A tryptophan set in a loop was the most distinctive residue of this site on the DUF1801 domain-containing protein from Alteromonadales. The starting binder, a helical miniprotein of 71 residues, lay against it. All structures, and every call on whether a swap helped, hurt or preserved binding, came from computation rather than measurement.

Target: MTNTHLLTASWDHYPSAAKAYLLALTQLIYEVASEQQFGEVAASLKWGQVSFTVKGGSSVRLDWTINAPEQVALYFICHTRLVDTFKQLYGEQLILQGNRAIILPLTQPIPINILRHSIKLTFSYQRIKHLPLLGC

Starting binder: MSREELFKEISKIFYLIRGGLDFLEEELQHFVDSGKYGEEDRKLFRELLREVAEAQEIAMRARKKMIKYFQ

The binder's Arg18 and Asp22 on helix 1, with Gln56, Ala59 and Met60 on helix 2, surrounded that tryptophan, Trp47. Binder Phe23 rested against the target's Ile77, His79, Thr80 and Tyr125. Every swap below was made in the binder, on the best design so far, which I call the template.

The predicted verdict on the first mutant, Arg18Glu with Glu25Leu and Asp33Ser, was reduced binding. Glu18 still touched the target's Trp47 and removed a like-charge pairing with its Arg61. But Leu25 could not keep the salt bridge to target Lys46, and Ser33 only grazed target Lys55. Those losses may have outweighed any relief.

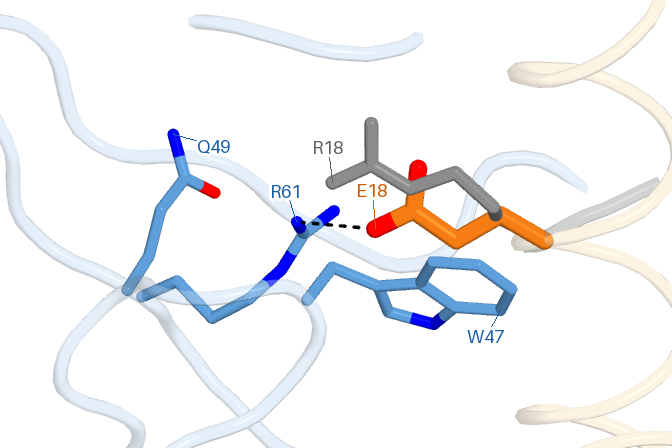
Arg18Glu near the target's Trp47, Gln49 and Arg61, with the old side chain gray, the new one orange and target residues blue. The close-ups each come from a single predicted structure, whose polar contacts are dashed; a bond that most other predictions lack is treated as absent in the text.

In silico, Leu16Asp did little to affinity. The leucine had only brushed the target's Cys78 and His79, and the aspartate brushed His79, so little was at stake.

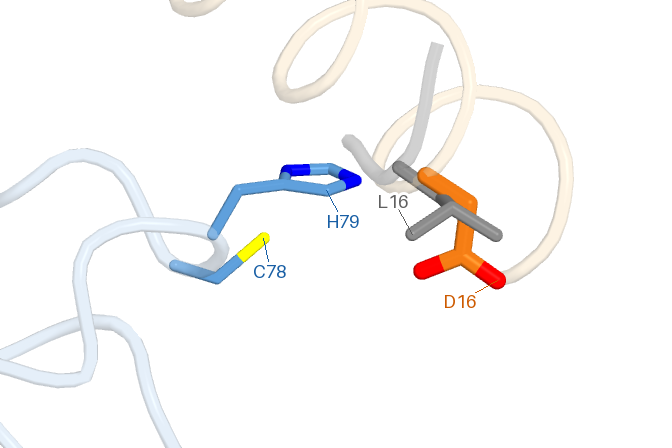
Leu16Asp beside the target's Cys78 and His79.

With Arg18Lys, Asp22Lys and Glu26Gln, expected affinity fell sharply. Asp22 had hydrogen-bonded to the target's Trp47, and Glu26 to its Ser58 and Ser59. The mutant could not be placed reliably, so its contacts were unknown, but removing two acids probably suited this basic site poorly.

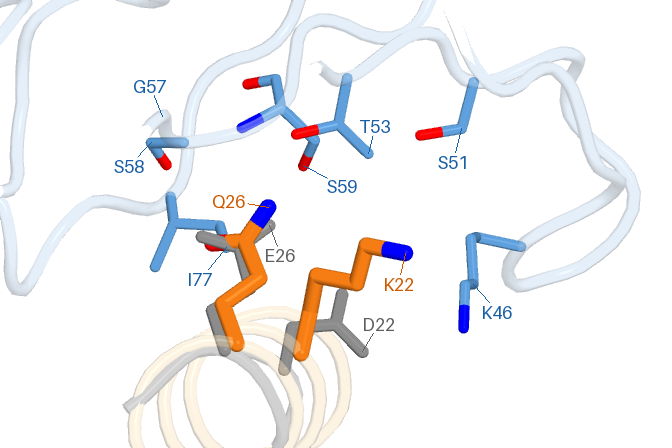
Glu26Gln and Asp22Lys laid onto the template's pose, near target Lys46, Ser58, Ser59 and Ile77.

As I read the model, Tyr15Glu with Gly19Asp and Met60Phe was a non-event for binding. Glu15 traded packing on the target's Arg100 for a salt bridge, and Phe60 touched its Trp47 and Gly48. Where glycine had hardly made contact, Asp19 packed against target Ile77 and Cys78 and hydrogen-bonded to His79 and the backbone of Cys78 and His79. The contacts did not explain why this brought no gain.

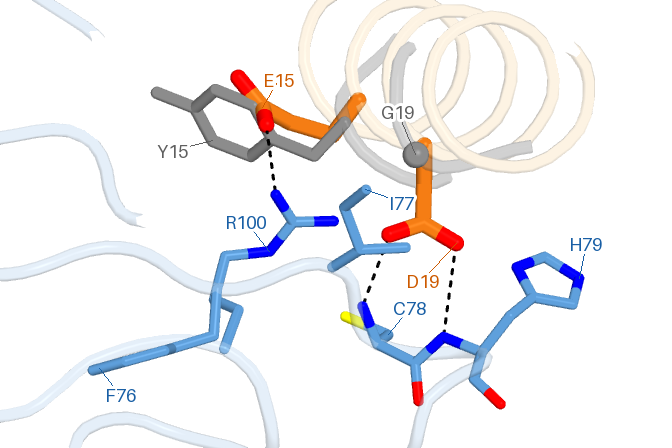
Gly19Asp and Tyr15Glu with the target's Ile77, Cys78, His79 and Arg100.

For Leu16Asp, Gly19Asp and Gln29Glu, the predicted outcome was a gain of affinity, and this mutant became the template. Asp19 made the same hydrogen bonds, Asp16 now paired with the target's Arg100, and Glu29 had no lasting partner. Both aspartates had appeared in neutral mutants, so I could not credit either alone.

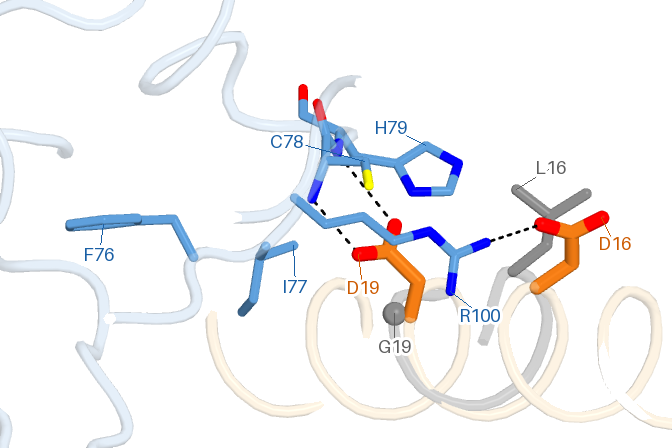
Gly19Asp and Leu16Asp facing target Cys78, His79 and Arg100.

The computed verdict on His30Asp, Leu44Phe and Arg63Glu was improved binding, and all three were carried forward. Asp30 lay against the target's Gln126 as histidine had, while the other two stayed off the interface. Binder Arg18 no longer sat close to target Arg61, though Asp16 lost its salt bridge. The added negative charge may have helped, but no new contact accounted for the gain.

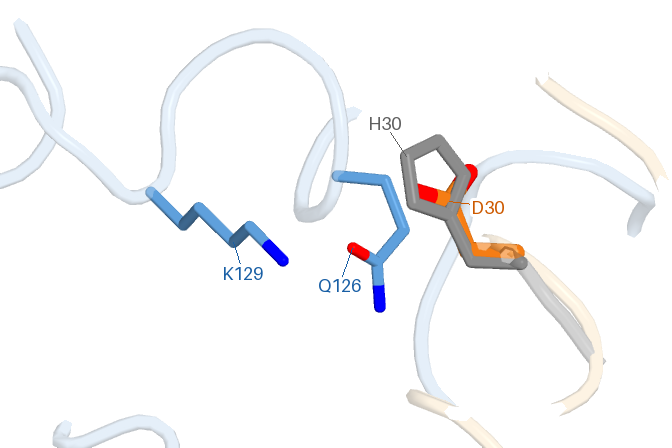
His30Asp near the target's Gln126 and Lys129.

In silico, Tyr15Glu with Asp19Leu and Asp30Asn lowered affinity greatly. Glu15 and Asp16 both paired with the target's Arg100, and Asn30 hydrogen-bonded to its Gln126. Leu19 packed on target Ile77, Cys78 and Arg100 but gave up all the aspartate's hydrogen bonds. I suspected that loss, since a carboxylate can accept bonds from backbone amides and leucine's side chain cannot.

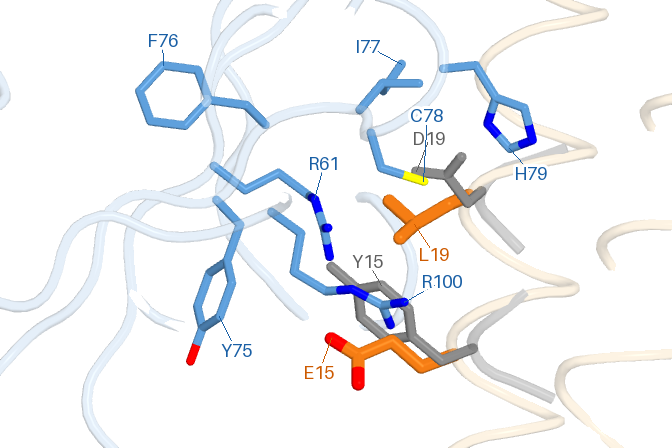
Asp19Leu and Tyr15Glu among target Ile77, Cys78, His79 and Arg100.

With Tyr15Glu alone, expected affinity stayed put. A salt bridge and a backbone hydrogen bond to the target's Arg100 replaced the ring's packing, apparently an even trade. This swap was therefore unlikely to have caused the previous drop.

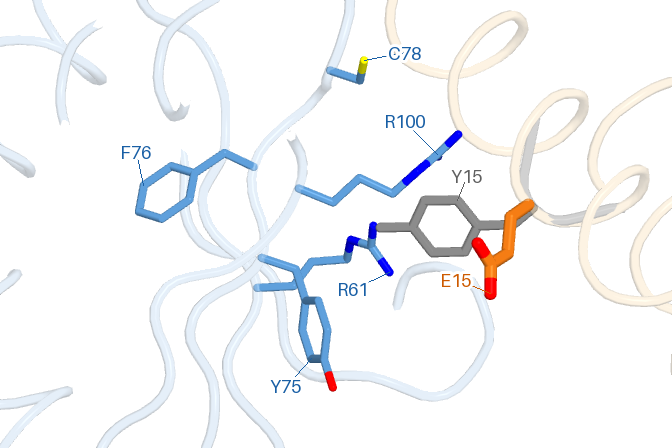
Tyr15Glu beside the target's Arg100, Arg61 and Tyr75.

The way I saw the prediction, Tyr15Asp with Glu26Leu and Gln56Phe was a loss for binding. Asp15 scarcely reached the target's Arg100, while Phe56 lay on its Lys46 and Trp47. Leu26 touched target Ser58 and Tyr125 and made a backbone hydrogen bond with Gln126, but forfeited the bonds to both serines. Binder Phe23 and Glu27 also lost a contact each, and new salt bridges from Asp22 and Asp30 evidently did not compensate.

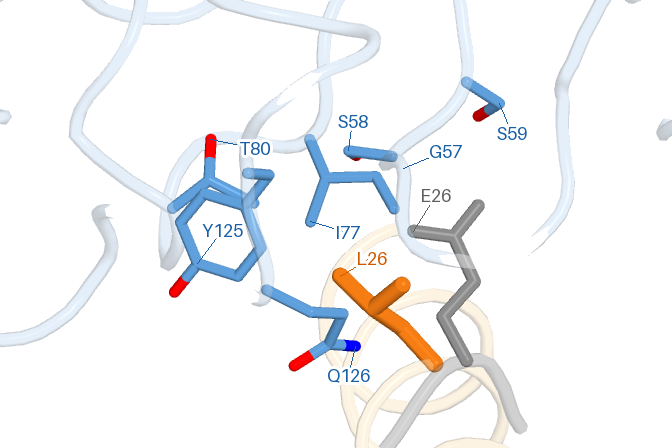
Glu26Leu near target Ser58, Ser59, Tyr125 and Gln126.

For Gly38Ser, the predicted outcome was essentially no change in affinity. Neither residue engaged the target from this binder loop.

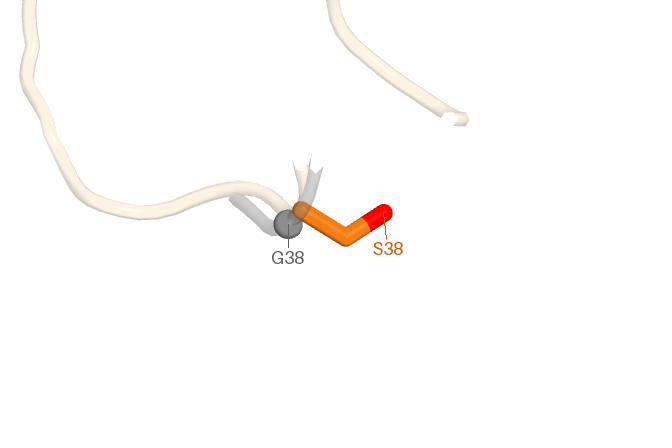
Gly38Ser, with no target residue near enough to draw.

The modelled verdict on Arg18Gly, Phe23Tyr and Gln56His was much reduced binding. Tyr23 kept the phenylalanine's neighbours and added a hydrogen bond to the target's Tyr125, and His56 added one to its Trp47. However, Gly18 all but left that tryptophan, and Asp22 stopped packing on it. Glycine also destabilizes helices, making it my suspect, though burying the new hydroxyl could have cost something too.

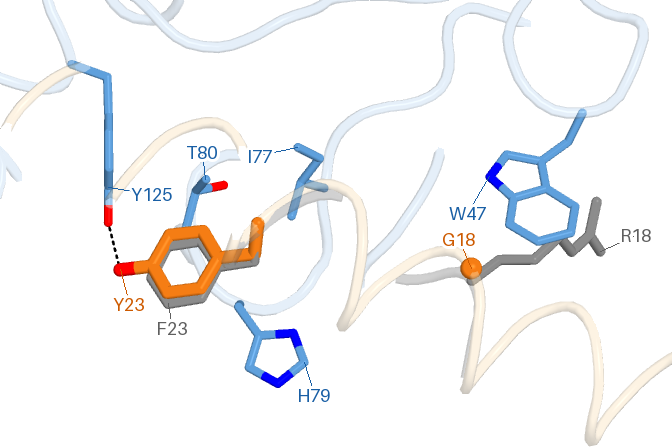
Phe23Tyr and Arg18Gly with the target's Trp47, Ile77, His79 and Tyr125.

In silico, Glu27Asp with Asp33Ala and Gln56Val cut affinity steeply. Asp27 retained the hydrogen bond to target Gln126 and the salt bridge to Lys129. Position 33 still only skimmed target Lys55, and Val56 still touched Trp47. The contacts left this result unexplained.

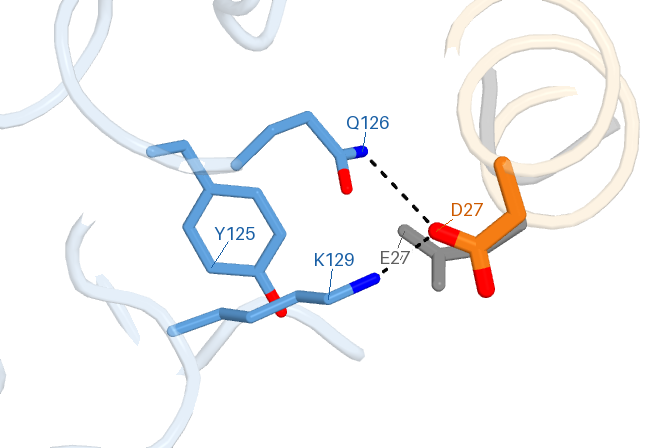
Glu27Asp facing target Tyr125, Gln126 and Lys129.

Given Tyr15Met, Asp30Asn and Glu47Phe, expected affinity held about level. Met15 packed on the target's Arg100 and added a backbone hydrogen bond, Asn30 bonded to its Gln126, and binder Phe47 stayed clear of the interface. Asparagine being tolerated here strengthened my suspicion of Asp19Leu in the earlier drop.

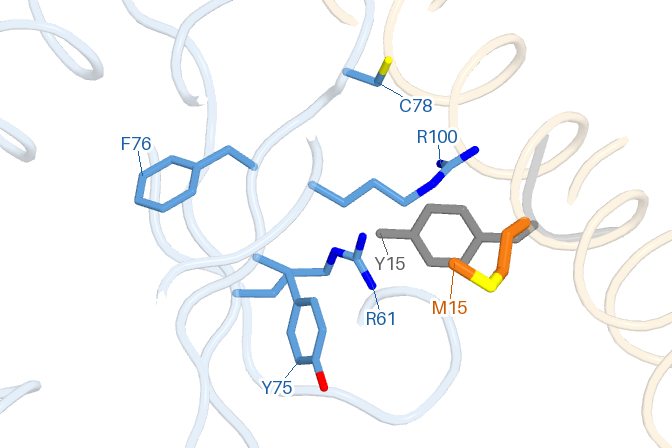
Tyr15Met near the target's Arg100, Arg61 and Tyr75.

To my eye, Tyr15Glu with Val32Ile and Met60Glu made no real difference to modelled binding. Glu15 again paired with the target's Arg100, as now did Asp19. Ile32 had no stable partner, and Glu60 lay on target Trp47 as methionine had, suggesting that position 60 was permissive.

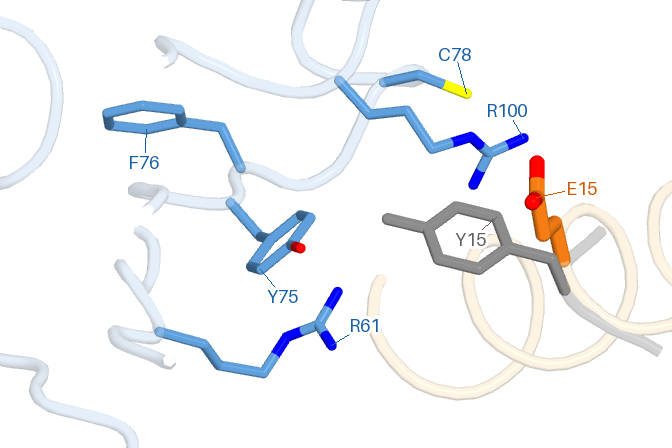
Tyr15Glu alongside target Arg100, Phe76 and Cys78.

For Lys12Glu, the predicted outcome was higher affinity, and it joined the template. The lysine had made no sustained contact, whereas glutamate formed a salt bridge with the target's Arg100. Unlike Tyr15Glu, it gained that pairing without giving up any packing, which probably explained the difference.

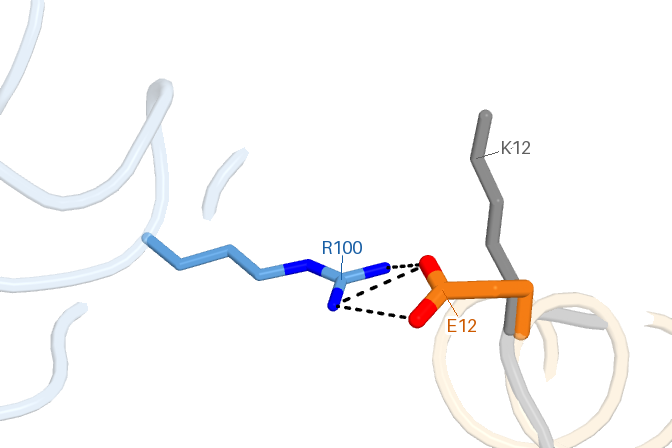
Lys12Glu and the target's Arg100.

The computed verdict on Asp22Glu, Asp33Ser and Ala59Arg was far weaker binding. The longer Glu22 kept its hydrogen bond to the target's Trp47 but no longer packed on it, and Arg59 hardly touched the ring that alanine had sat against. Position 33 remained marginal, and binder Arg18 again approached target Arg61. I inferred that the larger side chains spoiled the fit around the tryptophan.

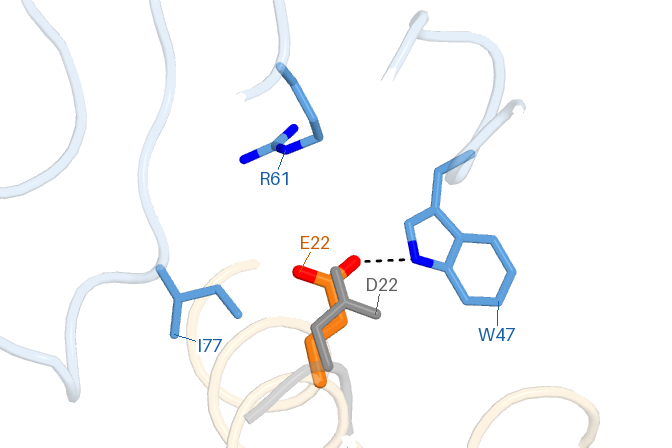
Asp22Glu with target Trp47, Arg61 and Ile77.

The best design overall was thus the Lys12Glu mutant, which also carried Leu16Asp, Gly19Asp, Gln29Glu, His30Asp, Leu44Phe and Arg63Glu. It was predicted to bind far better than the start, through a confidently modelled interface.

Final binder: MSREELFKEISEIFYDIRDGLDFLEEELEDFVDSGKYGEEDRKFFRELLREVAEAQEIAMRAEKKMIKYFQ

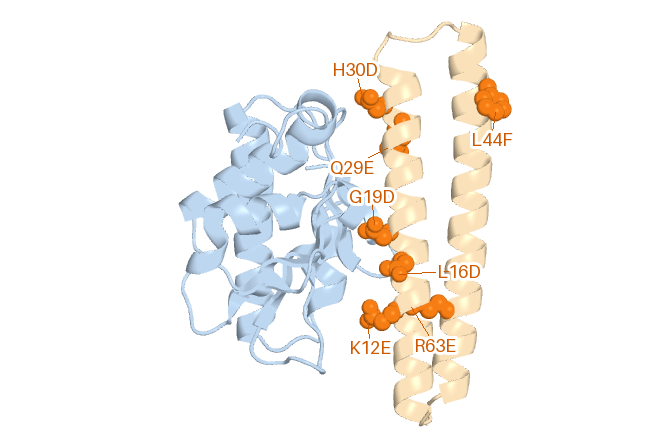
The final complex, target pale blue and binder pale orange, with side chains that differ from the start as orange spheres.

The predictions favored an acidic helix 1 against this target. Binder Glu12 paired with Arg100, Glu25 with Lys46 and Glu27 with Lys129, while Asp19 bonded to the Cys78–His79 backbone and Glu26 to Ser58 and Ser59. The packing came from binder Phe23 beside target Ile77, and from a cradle for Trp47 comprising Arg18, a short acid at 22, Gln56, a small residue at 59 and Met60. Binder positions 15, 30 and 60 accepted several side chains.

The models argued against leucine in place of the acids at 19, 25 or 26, lysine at 22, glycine at 18, and longer side chains at 22 and 59. Those warnings all came from combined swaps and remained inferences; only Lys12Glu improved predicted binding as a single change.